A lone arginine, set on a loop next to a glutamate, stands out in an otherwise rather acidic site on the phosphocarrier protein HPr from Planctomycetota. The binder is an antibody Fv. Every structure and binding effect described here comes from computation, with no measurement behind it.

The target, possibly one domain of the protein: MPDDLEQAQREVVITNRQGLHARPVMKFVDLAMQYPCEVSVINGQQRADGKSPMEMMLLVGVPGTRLTLHARGERAAAALEALAQLIDSKFGED

The starting Fv: VH: EVKLQESGAELVKPGASVKLSCKASGYTDTRAPMDWVKQRPGQGLEWIGNIIPYYGLINYNEKFKNKATLTVDTSSSTAYMQLSSLTSDDSAVYYCARLVFRREGGKSVQVVFWGQGTSVTVSS VL: DIVMTQSQKFMSTSVGDRVSITCKASQNIYRYLSWYQQKPGKSPKPLIYWASNRHTGVPDRFTGSRSGTDFTLTISNVQSEDLADYFCEQDYLLPATFGAGTKLELK

Computed backbone of the complex, before any changes:
């Protein structure tokens, strides 16, 4: 039974030249941690907790990789908008 | 205690540019956004945009994308907004604002801080 | 952009009255609605966040409520210091948007 629980989903593409290496992962995780919602990052069969550096480092994220961002809970839409912008800005690289 | 101190009133000519400042004291967290808001006399408020320095994120209301430029000097905890190609429509009070989440009694609460406003008057 | 509509531009009241100021969102914004009070020459004063939570220091006579996309600020036992402009704001999606305001006046 649904209550008034905020959820959001967003498709993004990794476009920075070095892809999803340690520095972008830590920026992503740190930004996700600013929001109270749950954040998941999905690449096909792989799923990572967006607030876990370990899980995020295990994702395959070369340039051109399509990811699905999913958030559930408080500020879910705002979190995904910020995370998508971070990715679209190539994590401040390039 | 967070305090936002804005720069003083500006009287400028059409076509010029002006750079407004907003100095934060107390909490200097570069992960928190700094928002800018416009209020024309006798009118409501318009959100101009925000800047989050730590993540390199800047968001503009499309209406102000070619009017306002947001920057920050993290060493002085000062946010700036430059307004270009000024016209009479730019005459307004401009506020900076910062939203912060705090824990009080085990709950998350929202706290909002507003600067005192900077009056910009564009006259020929 | 999400449009926030305050259909009443002015409301007349007397000290001791109960008034309700409404704000309607053009789409679902969940609870991400704030209410502000503003007096001439002053910056906005935060009253309510997340539709119904009072900011610290705001008197109990100010209450916020939500029904779907309809939001209401209710002031019980209006005091003379409550005469001001009242704005709603949504910050669910960017750009954040404000209602046009409702001016509460003495009869």
């Amino acid at each position: 039974m649904p209550d008034d629980l905020e959820q959001a989903q967003r498709e993004v593409v990794i476009t920075n030249r070095q892809g999803l290496h340690a520095r972008p992962v830590m920026k992503f995780v740190d930004l996700a941690m600013q929001y109270p919602c749950e954040v998941s990052v999905i690449n096909g069969q792989q799923r990572a907790d967006g607030k876990s550096p370990m899980e995020m480092m295990l994702l395959v994220g070369v340039p051109g990789t399509r990811l699905t961002l999913h958030a559930r809970g408080e500020r879910a839409a705002a979190a995904l908008e910020a995370l998508a912008q971070l990715i679209d800005s190539k994590f401040g690289e390039d | 205690e967070v305090k936002l101190q804005e720069s003083g009133a500006e009287l400028v000519k059409p076509g010029a540019s002006v750079k407004l400042s907003c100095k934060a004291s107390g909490y200097t967290d570069t992960r928190a956004p700094m928002d800018w808001v416009k209020q024309r006399p006798g009118q409501g408020l318009e959100w101009i945009g925000n800047i989050i320095p730590y993540y390199g994120l800047i968001n503009y209301n499309e209406k102000f994308k070619n009017k306002a430029t947001l920057t920050v000097d993290t060493s002085s905890s000062t946010a700036y907004m430059q307004l270009s190609s000024l016209t009479s429509d730019d005459s307004a009070v401009y506020y900076c604002a910062r939203l912060v989440f705090r824990r009080e009694g085990g709950k998350s609460v929202q706290v909002v801080f507003w600067g005192q406003g900077t009056s910009v008057t564009v006259s020929s | 952009d999400i449009v926030m509509t305050q259909s009443q531009k002015f409301m007349s009241t007397s000290v001791g009255d109960r008034v309700s100021i409404t704000c309607k969102a053009s789409q679902n914004i969940y609870r991400y609605l704030s209410w502000y009070q503003q007096k001439p020459g002053k910056s906005p004063k935060p009253l309510i966040y997340w539709a119904s939570n009072r900011h610290t220091g705001v008197p109990d006579r100010f209450t916020g409520s939500r029904s779907g996309t309809d939001f209401t600020l209710t002031i019980s036992n209006v005091q003379s210091e409550d005469l001001a402009d009242y704005f709603c704001e949504q910050d669910y999606l960017l750009p954040a948007t404000f209602g046009a305001g409702t001016k509460l006046e003495l009869k």

Numbering runs sequentially along each chain rather than by an antibody scheme. Binder residues are marked VH or VL, and unmarked residues belong to HPr.

At the start, that arginine, R75, forms a salt bridge with VL D91. Neighbouring VL residues meet the acidic loop residues D4, E6 and E74, while VH lies against the helices carrying D30, L31, Q34, Q85 and L86. Each mutant is made from, and compared with, the template, meaning the best design so far.

The first mutant carries VH R31E in CDR-H1, where the arginine rests against D30 and Q34 and forms a salt bridge with D30. Predicted affinity falls sharply, and the swap is dropped. The mutant finds no reliable pose, probably because a carboxylate facing D30 turns attraction into repulsion.

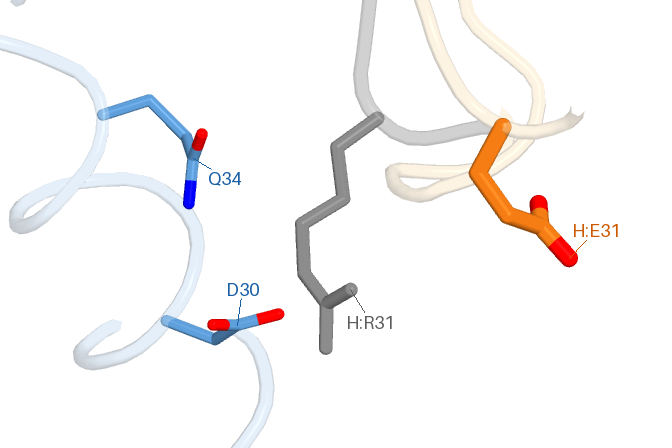
VH R31E is laid onto the template's pose, with the old side chain gray, the new one orange and HPr's D30 and Q34 blue. Throughout, dashed lines are the polar contacts of just the one model drawn; the text goes by what most predictions agree on, which may be fewer bonds.

VL R31L replaces the CDR-L1 arginine that pairs with E74. The modelled interaction gets much weaker, so the template stands. No binding arrangement can be assigned with confidence. Leucine has no charge to offer the glutamate, which suggests that the salt bridge helps hold VL in place.

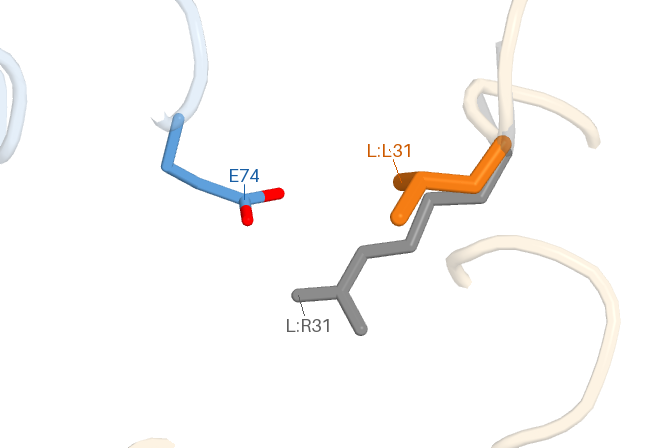
VL R31L is laid onto the template's pose beside E74.

VL Y30W enlarges the adjacent aromatic residue, which lies against D4 and E6. The swap is predicted to be deleterious and is not kept. Tryptophan retains both contacts and also reaches L5, so the contacts alone do not explain the loss.

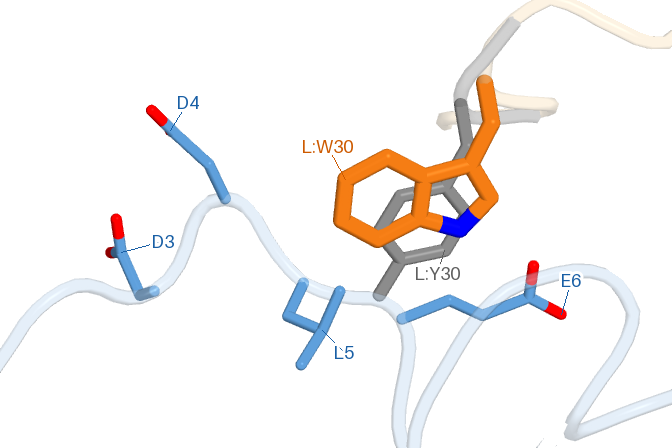
VL Y30W is shown with D3, D4, L5 and E6.

In the same loop, VL Y32W alters a tyrosine that nestles against E6, E74 and R75, hydrogen bonding to E6 and the R75 backbone. This mutant is far inferior by the score and is set aside. Its placement is uncertain. The larger indole probably cannot fit among these residues while reproducing the tyrosine's hydrogen bonds.

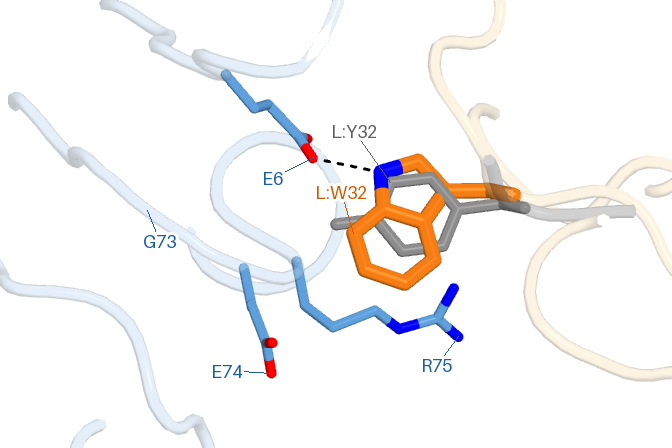
VL Y32W appears among E6, G73, E74 and R75.

The next mutant combines VH A32D in CDR-H1 with VH S108P in CDR-H3. Neither original residue touches HPr consistently. Predicted affinity falls, and the pair is left out. The new residues make no steady contact either. Elsewhere, VL N28 gains a hydrogen bond to D4 and VH R31 loses its packing against D30. An indirect effect on loop shape is possible, but neither swap can be singled out.

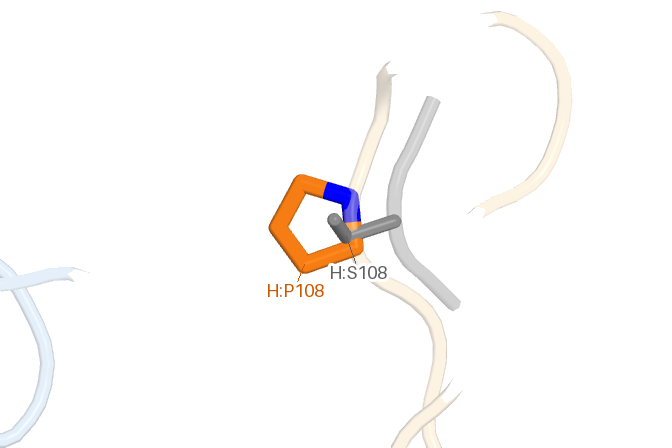
VH S108P is shown with no HPr residue close enough to draw.

VH N59L changes a CDR-H2 asparagine that hydrogen bonds to Q85. The modelled interaction gets weaker, leaving the template unchanged. No dependable pose emerges. Leucine is similar in size but its side chain cannot hydrogen bond, so this position seems to call for a polar group.

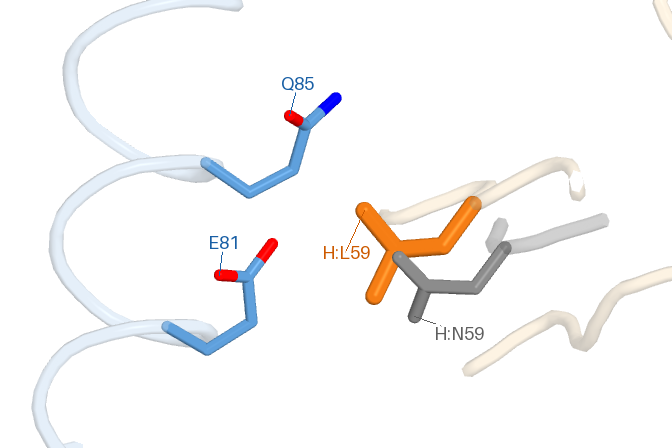
VH N59L is drawn with E81 and Q85.

VH Q110I and VL R31F come together, replacing a CDR-H3 glutamine that grazes R75 and the arginine paired with E74. The combination is predicted to be deleterious and is discarded. The Fv adopts a different pose, in which neither new residue holds a contact. Loss of the salt bridge would fit the earlier leucine result at VL 31, although the VH swap may contribute.

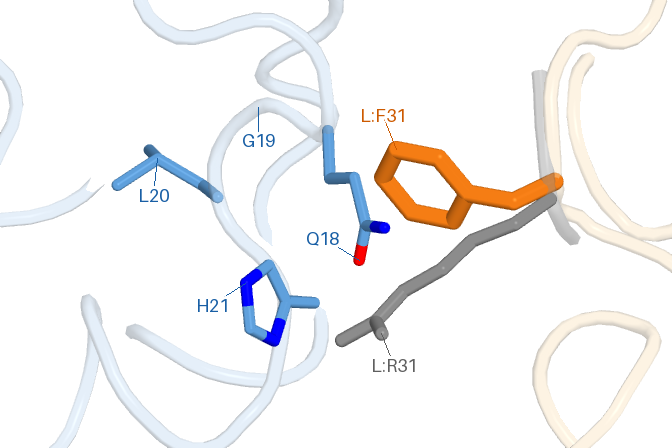
VL R31F is shown near Q18, G19, L20 and H21, with the template laid onto the mutant's pose.

VH Y55V shortens a CDR-H2 tyrosine that lies across D30, L31 and Q34, hydrogen bonding to the D30 side chain and the backbone of D30 and L31. Predicted affinity falls steeply, and the tyrosine stays. The model cannot place the mutant with confidence. Valine probably lacks both the reach to cover this helix and a polar tip to bond with it.

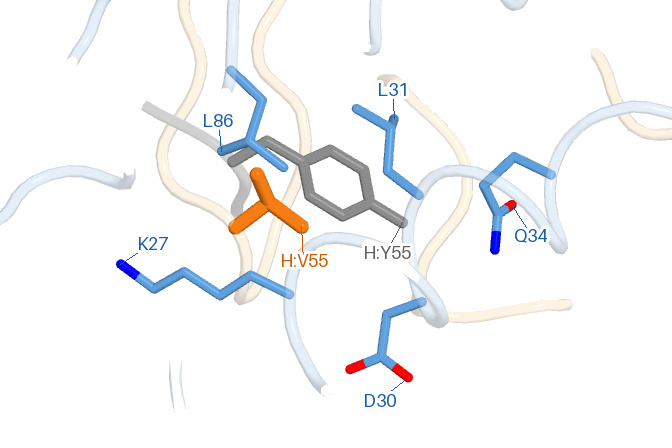
VH Y55V is seen with K27, D30, L31, Q34 and L86.

VH R31S returns to the arginine that touches Q34 and pairs with D30. The swap is predicted to be strongly deleterious and is dropped. Again there is no reliable pose. Since uncharged serine also fares badly, repulsion is unlikely to be the whole explanation for the glutamate result: the arginine's own charge and length appear to matter.

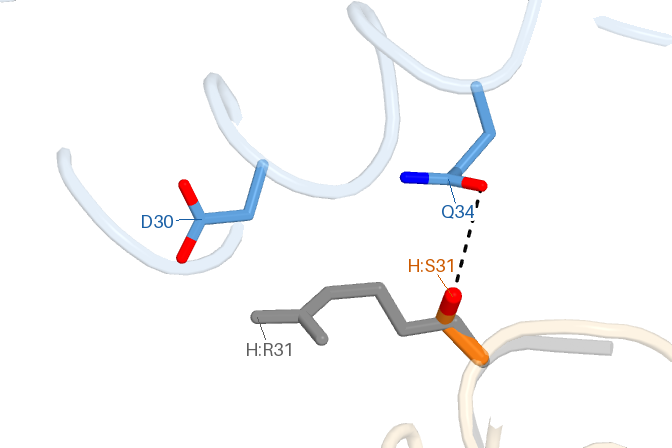
VH R31S is shown beside D30 and Q34.

VH R103E reverses the charge of a CDR-H3 residue with no lasting contact to HPr. The mutant is inferior by the score and goes no further. The glutamate also finds no steady partner, but the pose shifts and VH Y55 stops packing against D30. Direct contacts do not explain this, though extra negative charge may be unwelcome near an acidic surface.

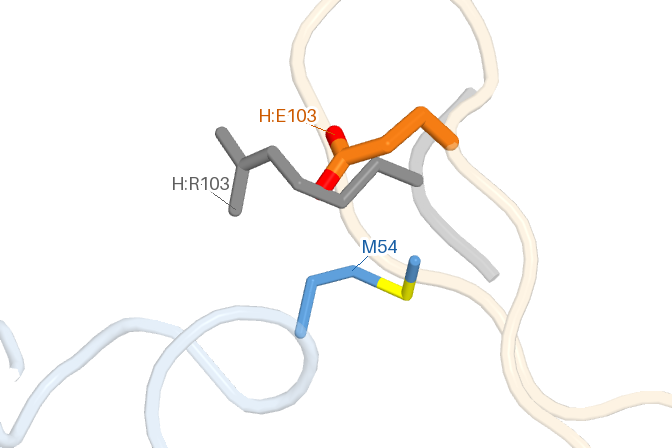
VH R103E is drawn with M54, the template laid onto the mutant's pose.

In CDR-L3, VL Y92H replaces a tyrosine that leans on E6 and A77. Predicted affinity rises, and this mutant becomes the template. Histidine only brushes E6, R75 and A77, so no strong new contact accounts for the gain. A smaller polar ring may simply be easier to accommodate among these charged residues.

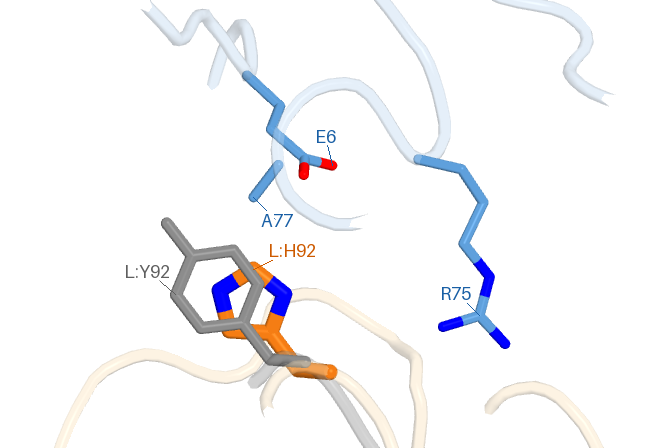
VL Y92H appears with E6, R75 and A77.

VL Y32N changes the tyrosine that now sits against E74 and R75, still hydrogen bonding to E6 and the R75 backbone. The modelled interaction gets stronger, and the swap joins VL Y92H in the template. Asparagine keeps both hydrogen bonds without the ring's packing. Across the interface, VH Y55 trades packing on D30 for K27 and L86, and VH F101 reaches Q34. A hydrogen bond from the VH I58 backbone to Q85 and a salt bridge from VL R66 to D3 are lost. Taken with the tryptophan result, this suggests that VL 32 needs hydrogen bonding, and that less bulk lets the Fv settle more favorably.

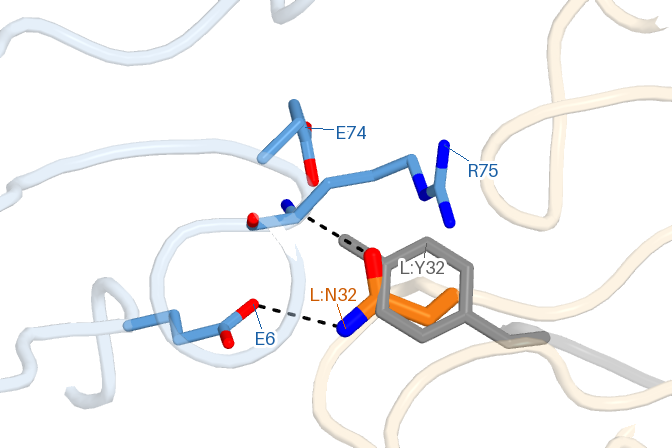
VL Y32N is shown with E6, E74 and R75.

VH F101H alters a CDR-H3 ring that covers Q34, Y35 and P36. The swap is predicted to be neutral, so the template keeps phenylalanine. Histidine preserves the packing and adds a hydrogen bond to the M33 backbone. That bond may only repay the cost of taking a polar ring out of water.

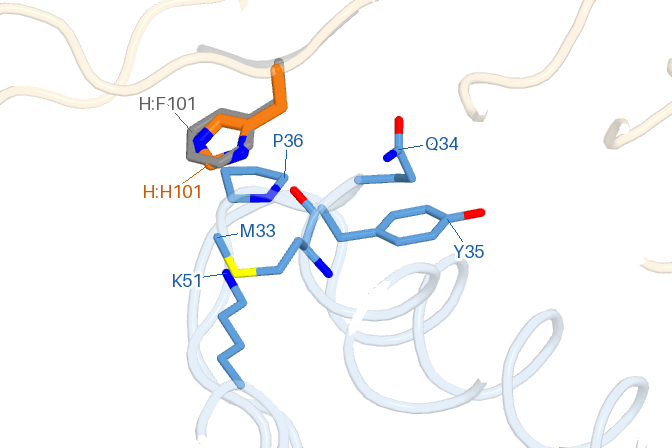
VH F101H is drawn with M33, Q34, Y35, P36 and K51.

Another mutant pairs VH L57D with VL Y30N. The CDR-H2 leucine rests on Q85 and L86, and the tyrosine on D4, L5 and E6. The modelled interaction gets far weaker, and neither swap is kept. In a shifted pose, the aspartate forms a salt bridge with K27, while the asparagine touches and hydrogen bonds to E6 alone. VH Y55 slides from L31 and L86 toward R23, M26 and D30, and VH N59 loses Q85. The new polar contacts apparently cannot replace the lost packing, though each swap's share is unknown.

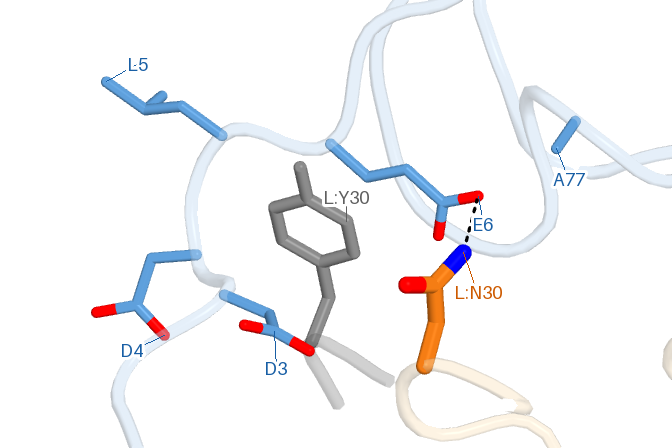
VL Y30N is seen with D3, D4, L5, E6 and A77.

VH Y55D puts an aspartate in place of the tyrosine now seated on K27, L31 and L86. By the score the mutant is far inferior, and the template holds. The Fv docks differently, leaving the aspartate without a steady partner. As with valine, a short side chain seems unable to stand in for the ring, and a charge is ill suited to the two leucines.

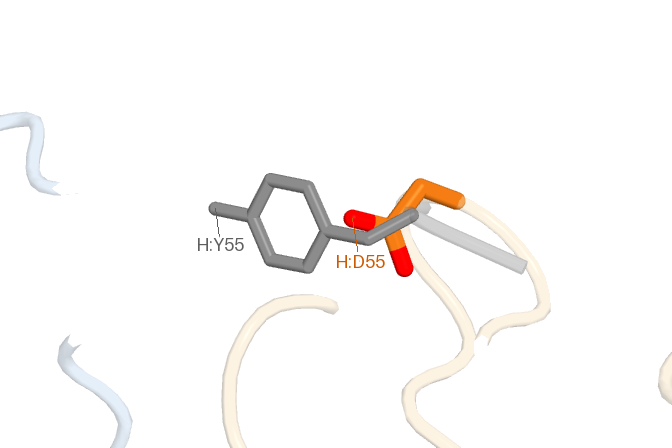
VH Y55D is shown with the template laid onto the mutant's pose and no HPr residue near enough to draw.

VH L99F and VH Q110N change two CDR-H3 residues that each just skim R75. Predicted affinity is essentially unchanged, and the pair is not adopted. Neither new side chain keeps a contact, although hydrogen bonds appear between VH Y55 and the L31 backbone and between the VL D91 backbone and R75. These peripheral positions may matter little, unless the two effects cancel.

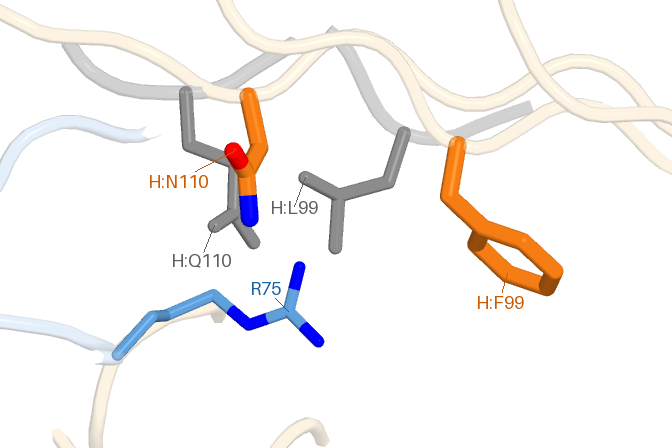
VH L99F and VH Q110N appear with R75.

VH N59K is combined with VH S108P. The asparagine hydrogen bonds to Q85, while the serine has no regular partner. The pair is predicted to be beneficial, and both swaps enter the template. Lysine forms a salt bridge with E81, and proline lightly touches P36. VH Y55 gains hydrogen bonds to the backbone of K27 and L31, and the VH I58 backbone regains Q85. The salt bridge is a plausible cause, consistent with leucine's poorer showing at VH 59. However, neither swap is tested alone, and proline may help by stiffening CDR-H3.

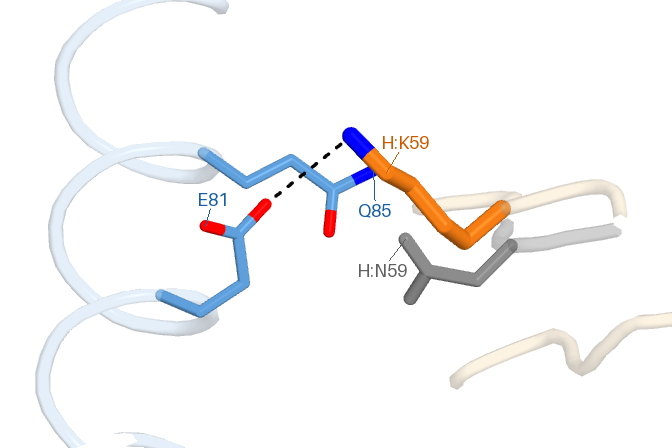
VH N59K is shown beside E81 and Q85.

VH L57P replaces the leucine lying against Q85 and L86. Predicted affinity falls a long way, and leucine is retained. Proline touches the same two residues, and packing is added between VH I52 and L31 and between VL D91 and R75. Yet VH Y55 loses both backbone hydrogen bonds, and VH R31 comes away from Q34. Proline's constrained backbone probably distorts CDR-H2 and misaligns the nearby tyrosine.

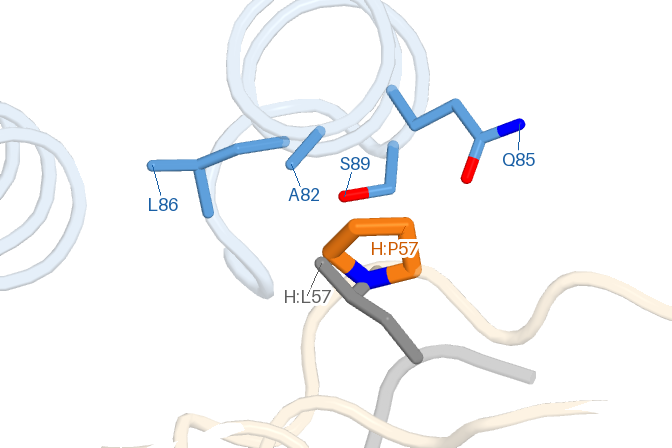
VH L57P is drawn with A82, Q85, L86 and S89.

The best design overall carries VH N59K, VH S108P, VL Y32N and VL Y92H. It is far superior to the starting Fv by the score, and its interface is predicted with confidence.

Its sequence: VH: EVKLQESGAELVKPGASVKLSCKASGYTDTRAPMDWVKQRPGQGLEWIGNIIPYYGLIKYNEKFKNKATLTVDTSSSTAYMQLSSLTSDDSAVYYCARLVFRREGGKPVQVVFWGQGTSVTVSS VL: DIVMTQSQKFMSTSVGDRVSITCKASQNIYRNLSWYQQKPGKSPKPLIYWASNRHTGVPDRFTGSRSGTDFTLTISNVQSEDLADYFCEQDHLLPATFGAGTKLELK

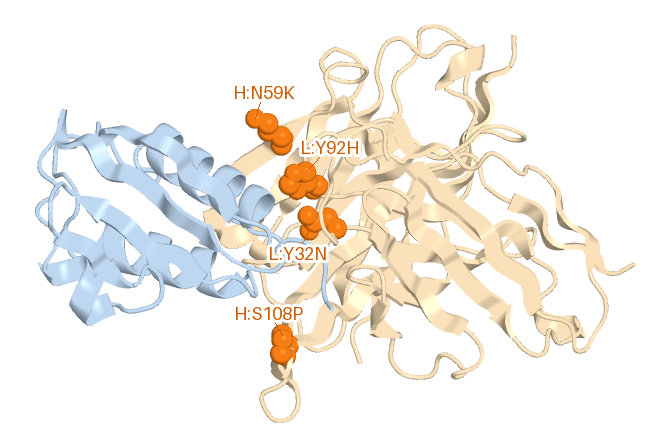
The final complex shows HPr in pale blue and the Fv in pale orange, with side chains that differ from the start as orange spheres.

Against this target, the predictions favor positive side chains facing the acidic residues. The clearest cases are VH R31 at D30 and VL R31 at E74. VH K59 at E81 fits the pattern, although its benefit is seen only alongside VH P108. The salt bridges from VL R66 to D3 and D4, and from VL D91 to R75, are present in the final model but untested by swaps.

On the helices, the predictions favor tyrosine at VH 55, packing against K27, L31 and L86 while hydrogen bonding to the backbone, and leucine at VH 57 against Q85 and L86. At VH 101, phenylalanine and histidine serve about equally over Q34, Y35 and P36. Around E6, smaller polar residues are preferred at VL 32 and VL 92, where asparagine and histidine both hydrogen bond to it in the final model, while VL 30 does best with its tyrosine.

The changes to avoid are removing either arginine at position 31 of VH or VL, shortening VH Y55, putting proline at VH 57 or leucine at VH 59, and placing tryptophan at VL 30 or VL 32. Added negative charge also deserves caution, since every mutant that introduces an aspartate or glutamate, alone or with another swap, has lower predicted affinity.